# Side-chain replacements in a minibinder against a DUF3630 protein

Target, a DUF3630 family protein from Fodinibius (possibly one domain of it): MKNTNTVLIQKDNLCIEQCSCCDNIHLMYQSLLLKFTPESFADFEAALSKLDFENRAITFGDGTDKMLINTPQKEIQLCFTKKEFELLRQSLKEALLMLEVSHILYG

Starting minibinder, 83 residues: MKDVYQRLFDLFDEIAEETNDSALQEIKKRLKSIDSRELLEAVLDGNDDKAERLERVLERYRGNPSVVKSIFLRIIEKLEKAA

Predicted starting complex, target first:
Amino acid sequence: MKNTNTVLIQKDNLCIEQCSCCDNIHLMYQSLLLKFTPESFADFEAALSKLDFENRAITFGDGTDKMLINTPQKEIQLCFTKKEFELLRQSLKEALLMLEVSHILYG
Amino acid sequence: MKDVYQRLFDLFDEIAEETNDSALQEIKKRLKSIDSRELLEAVLDGNDDKAERLERVLERYRGNPSVVKSIFLRIIEKLEKAA
């Protein structure tokens, strides 16, 4: 019942945890709960780190710029402002680092 | 010639002084109440390779308070479980 997950990164409205039972990674950000295997999490971080907001952003009719990120479900895309995208990308990178730190300390 | 645990301790102390984060300052106070070099050696199982890897991580990310705070909290967590 109590949370046995290891918190990798905790910021304002963003939290990334690893479940001790299955090693899966949970990303909680705003209204999103995204679940990954360790491999798919690393793939997601790698994919985001190749993206450039200025090259990929779409200007909406109200003048706002947002980036669309595809998911495996064609009907679902993630939509982020520049600030949100940068926080997400940096947090994924930091979470991978904290996995390495955990291996140093406990492995 | 410093050993790796002394270098790691000195690095922690430098990073704590560079950041103005109340959580890091509290962690530093807790570490100073115990011989922090000996603490780091115990936390890392006397393993010089682990200490060198951790030193490299801290040097790479010392400008990022969120990461540094997370690392320090993990070290304290391991120490408290060992106690």

The site lay along the target's C-terminal helix, where Leu97, Met98, Val101, Ile104, Leu105 and Tyr106 formed a hydrophobic stripe facing binder helices 4 and 5. None of these binders was made or assayed, so every structure and binding effect is a prediction. Each mutant was built from and compared with the baseline, the best design up to that point.

## Helices 4 and 5 along the hydrophobic stripe

Replacing binder arginine 74 with alanine and leucine 79 with methionine was predicted to leave binding about the same. On helix 5, Arg74 had rested against target Met98 and hydrogen-bonded to target Ser102, whereas alanine only grazed the surface. Position 79 made no lasting contact in either form. The arginine's hydrogen bond appeared dispensable in this pairing, and neither replacement was kept.

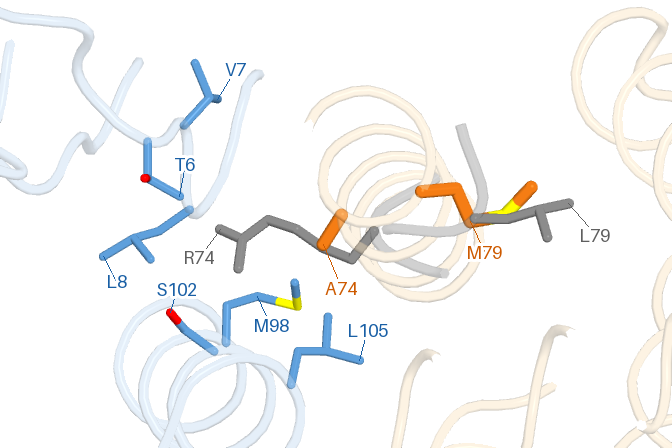
Arginine 74 to alanine and leucine 79 to methionine, with old side chains in gray, new ones in orange, and target residues including Met98, Ser102 and Leu105 in blue. Only one of the repeated predictions is pictured each time, with dashes for its possible hydrogen bonds; the text follows the consensus of the predictions, so the two can differ.

The mutant combining leucine 54 to valine with arginine 74 to valine was predicted to destabilize the complex severely. Leu54, on helix 4, had only brushed target Ile104. No reliable bound arrangement emerged, so there were no new contacts to read. Valine branches close to the backbone and suits helices poorly, which may have mattered at either position.

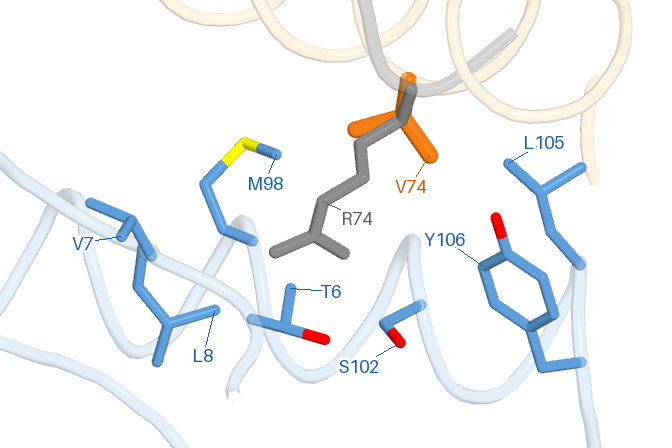
Arginine 74 to valine, near target Met98, Ser102, Leu105 and Tyr106.

Isoleucine 75 to valine had little predicted effect on binding. Both side chains reached from helix 5 to target Leu105, and binder Arg74 now leaned on that leucine too. A slightly smaller hydrophobic group seemed sufficient, but the baseline kept isoleucine.

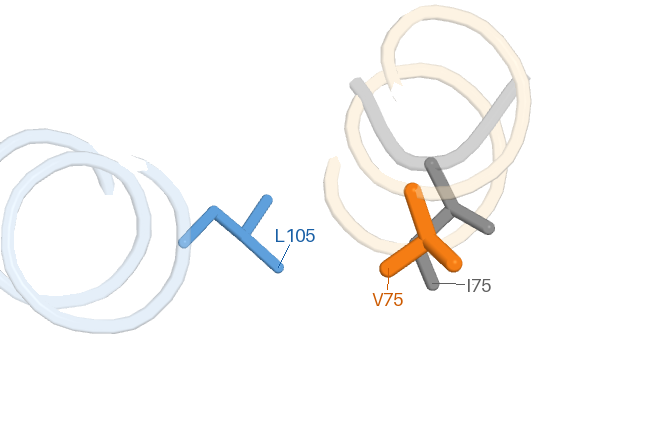
Isoleucine 75 to valine, beside target Leu105.

Predicted binding also held level with serine 70 to methionine. This helix 5 position touched target Met98 before and after, and the longer side chain found no additional partner. Serine stayed.

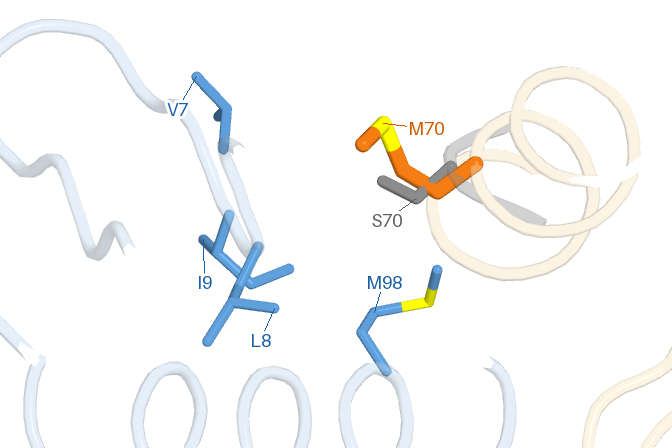
Serine 70 to methionine, with target Val7, Leu8, Ile9 and Met98.

Together, arginine 53 to phenylalanine and leucine 54 to valine were predicted to diminish binding. Arg53 had lain against target Ile104, but the mutant could not be placed on the target with confidence. Both mutants containing Val54 had now fared badly, which cast suspicion on it without isolating its effect.

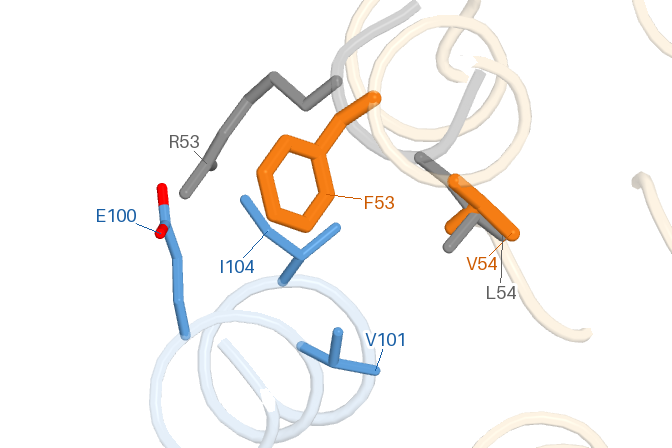
Arginine 53 to phenylalanine and leucine 54 to valine, facing target Glu100, Val101 and Ile104.

Arginine 53 to histidine left the predicted stability of the complex essentially unchanged. Histidine preserved the contact with target Ile104 and both touched and hydrogen-bonded to target Glu100, while binder Leu54 settled against Ile104. The added contacts brought no net benefit, and the replacement was set aside.

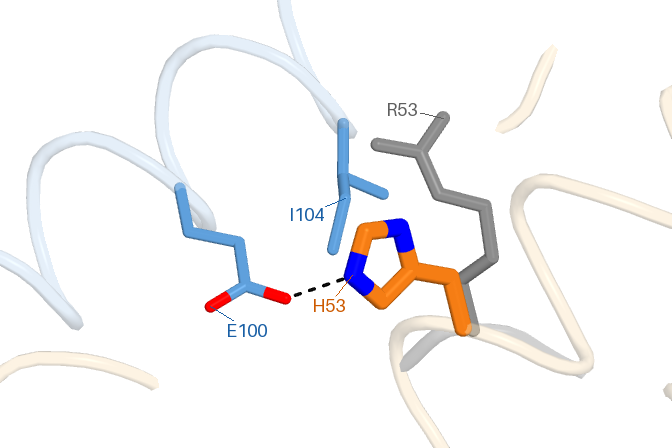
Arginine 53 to histidine, with target Glu100 and Ile104.

Pairing arginine 53 to valine with valine 67 to methionine was predicted to destabilize the complex. Val67, on helix 5, had fitted against target Glu94 and Leu97, and the mutant yielded no trustworthy binding geometry. Methionine may have crowded that spot, or Val53 may have been too short to cover target Ile104; the two could not be separated.

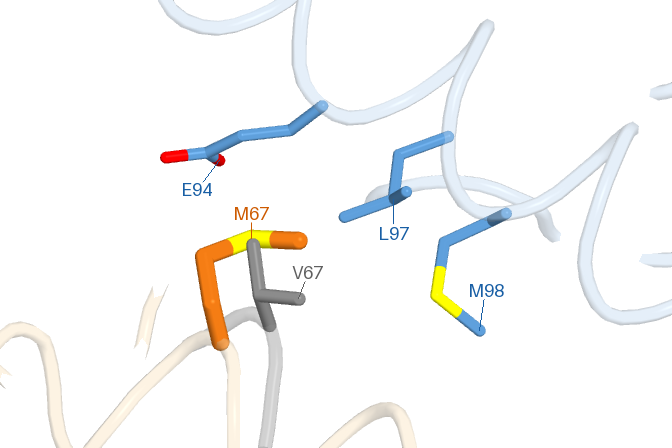
Valine 67 to methionine, among target Glu94, Leu97 and Met98.

Isoleucine 75 to proline was predicted to diminish binding sharply. Isoleucine had covered target Leu105, whereas the proline mutant had no well-defined position on the target. Since valine had been tolerated, the likely cause was the backbone: proline lacks the amide hydrogen a helix needs and probably distorted helix 5.

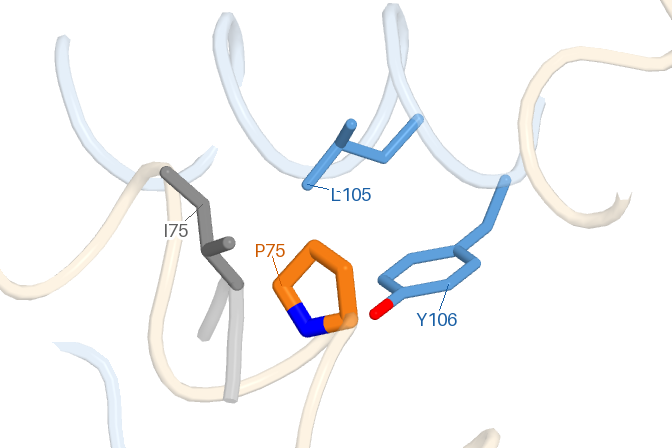
Isoleucine 75 to proline, next to target Leu105 and Tyr106.

## The length of helix 4

Tyrosine 61 to glutamine was predicted to stabilize the complex, and this mutant became the baseline. Both residues lay against target Leu97, so the contacts did not explain the gain. Possibly a flexible polar side chain suited this edge of the stripe better than a bulky ring.

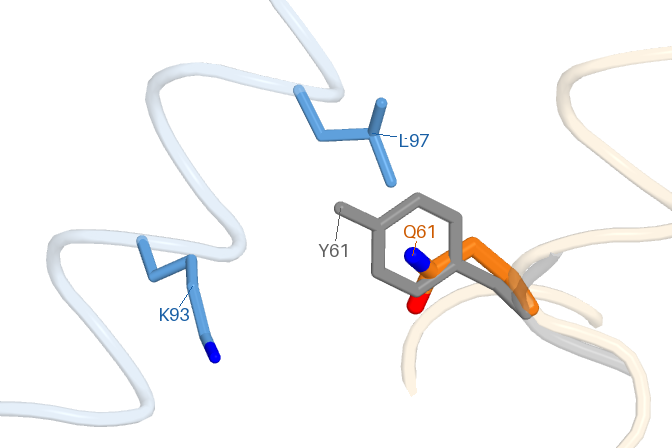
Tyrosine 61 to glutamine, near target Lys93 and Leu97.

Aspartate 48 to glutamate made no appreciable difference to predicted binding and was not carried forward. Neither residue engaged the target steadily, and the negative charge was conserved.

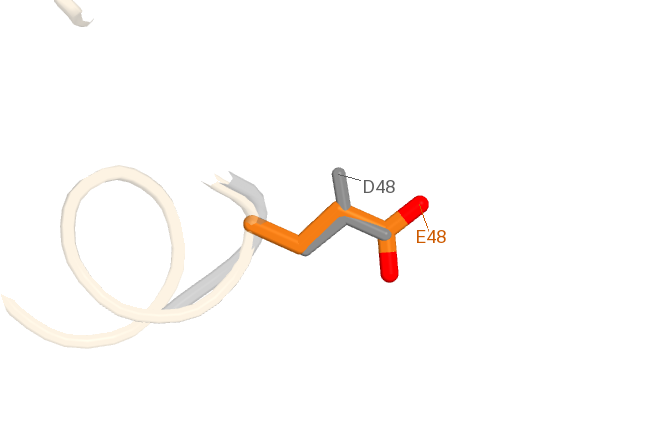
Aspartate 48 to glutamate, with no target residue close enough to be drawn.

With leucine 54 to asparagine, the complex was predicted to be strongly destabilized. Leucine had made only glancing contact with target Ile104, yet without it no dependable bound structure was found. Leu54 probably supported the binder's own hydrophobic packing, a role that polar asparagine would fill poorly. That reading also fitted the two mutants carrying the smaller valine here.

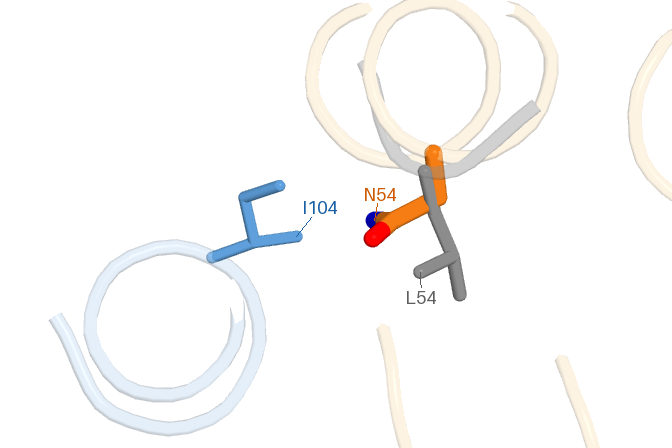
Leucine 54 to asparagine near target Ile104, with the mutant laid onto the baseline's pose.

## Helix 5, the target's strand and its C-terminus

Serine 70 to glutamine was predicted to boost binding, and it joined Gln61 in the baseline. Serine had reached only target Met98, while glutamine also met Leu8 and Ile9 on a neighbouring target strand. Bridging helix and strand plausibly supplied the gain. Methionine had not done so, suggesting that the amide tip mattered as well as length.

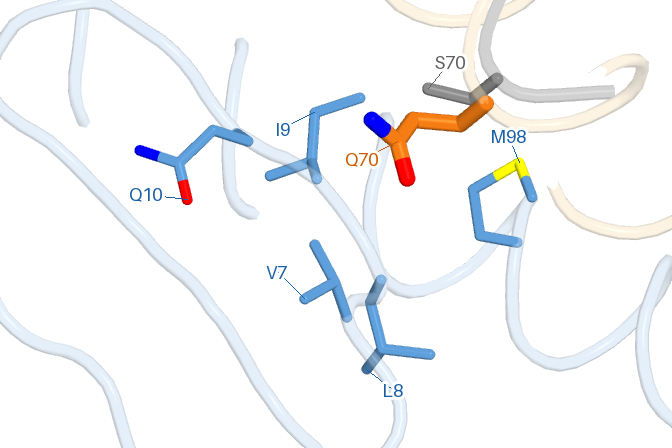
Serine 70 to glutamine, with target Leu8, Ile9, Gln10 and Met98.

Lysine 78 to alanine diminished predicted binding. Alanine still touched target Leu105 and Tyr106 but could not donate lysine's hydrogen bond to the Leu105 backbone. Elsewhere, binder Lys50 lost target Ile104, while binder Val43 reached Leu105 and binder Leu44 reached both. The lysine may have anchored the end of the target helix, and it was retained.

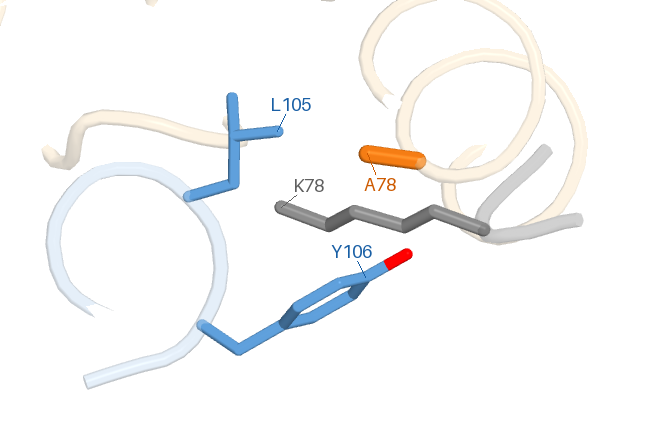
Lysine 78 to alanine, beside target Leu105 and Tyr106.

Glutamine 70 to lysine was predicted to destabilize the complex. Lysine kept target Ile9 and Met98 but lost Leu8, and a new salt bridge between binder Arg60 and target Glu100 did not compensate. A charged tip was probably less welcome than a neutral amide among these hydrophobic residues.

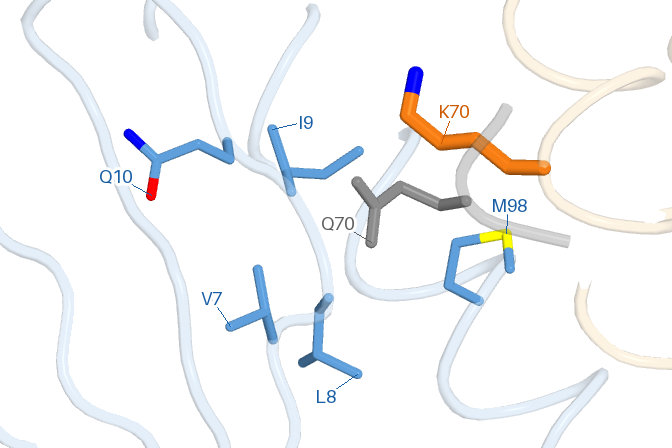
Glutamine 70 to lysine, near target Leu8, Ile9 and Met98.

## The centre of the stripe and its flanks

The combination of aspartate 35 to asparagine and valine 57 to isoleucine was predicted to boost binding, and both replacements entered the baseline. Loop position 35 had no stable target contact either way. On helix 4, Val57 had touched only target Leu97, whereas isoleucine extended to Glu100 and Val101 as well. Binder Arg53 also gained a salt bridge to target Glu100. Fuller packing by isoleucine was a plausible explanation, although neither replacement was examined alone.

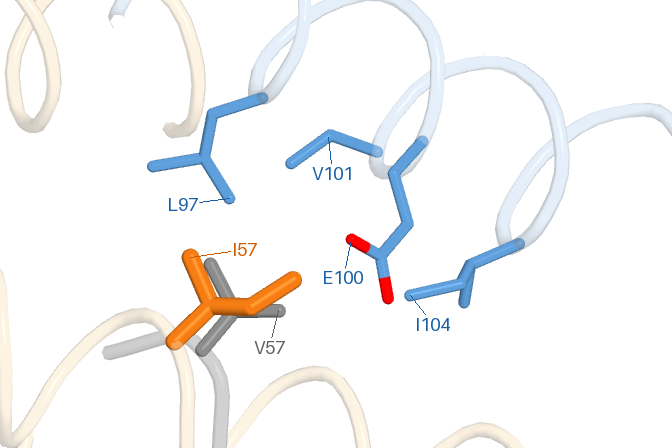
Valine 57 to isoleucine, facing target Leu97, Glu100, Val101 and Ile104.

Leucine 44 to glutamine with glutamate 77 to aspartate was predicted to diminish binding. On helix 3, position 44 lost its faint contact with target Ile104 and Leu105. Asp77 hydrogen-bonded to target Tyr106, which glutamate had only skimmed, and binder Leu54 closed onto target Ile104. Lost hydrophobic cover at 44, or aspartate's weaker preference for helices, may have outweighed those gains.

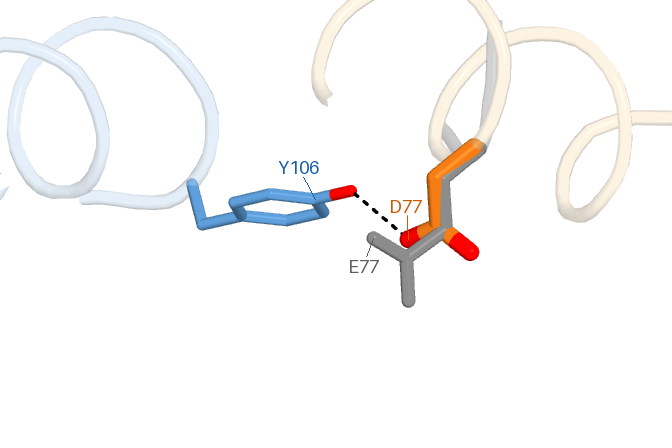
Glutamate 77 to aspartate, beside target Tyr106.

For glutamine 70 to valine, the prediction was a greatly destabilized complex. In this baseline Gln70 spanned target Ile9 and Met98. Valine held only Met98, and binder Ser66 lost its contact with Ile9 as well. The short, branched side chain apparently released the binder's hold on the strand, so glutamine stayed.

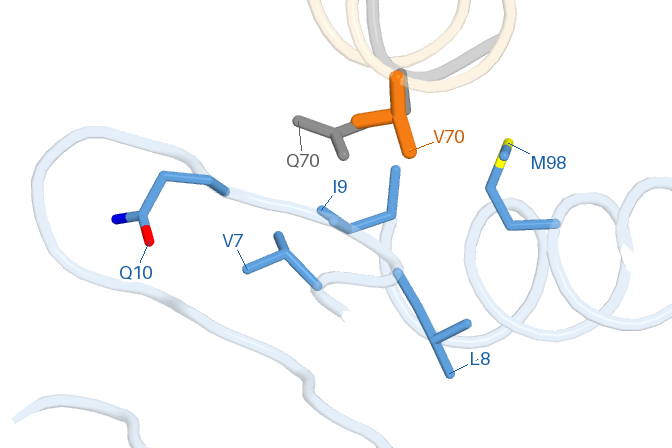
Glutamine 70 to valine, with target Leu8, Ile9, Gln10 and Met98.

## The whole interface

Best design overall: MKDVYQRLFDLFDEIAEETNDSALQEIKKRLKSINSRELLEAVLDGNDDKAERLERILERQRGNPSVVKQIFLRIIEKLEKAA

This design carried aspartate 35 to asparagine, valine 57 to isoleucine, tyrosine 61 to glutamine and serine 70 to glutamine. Together they were predicted to boost binding greatly over the start, and the interface was modelled with confidence.

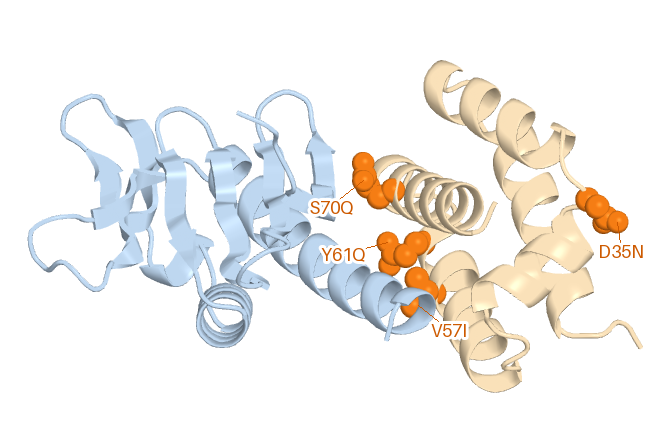
The final complex, with the target in pale blue, the binder in pale orange, and side chains that differ from the start as orange spheres.

The predictions favored a binder that covered the target's hydrophobic stripe with aliphatic side chains: Ile57 on target Leu97 and Val101, Ile71 on target Met98 and Val101, and isoleucine or valine at 75 on target Leu105. Around that core they favored polar residues with reach, namely glutamine at 61 beside target Leu97, glutamine at 70 linking target Met98 to Ile9, and Lys78 bonded to the backbone of target Leu105. Binder Asn64 and Val67 met target Glu94, and binder Lys50 and Arg53 flanked target Ile104, with the arginine also pairing with target Glu100.

The predictions also favored keeping leucine at binder position 54, despite its slight contact with the target. They disfavored proline at 75 within helix 5, asparagine at 54, lysine or valine in place of Gln70, and trimming Lys78 to alanine.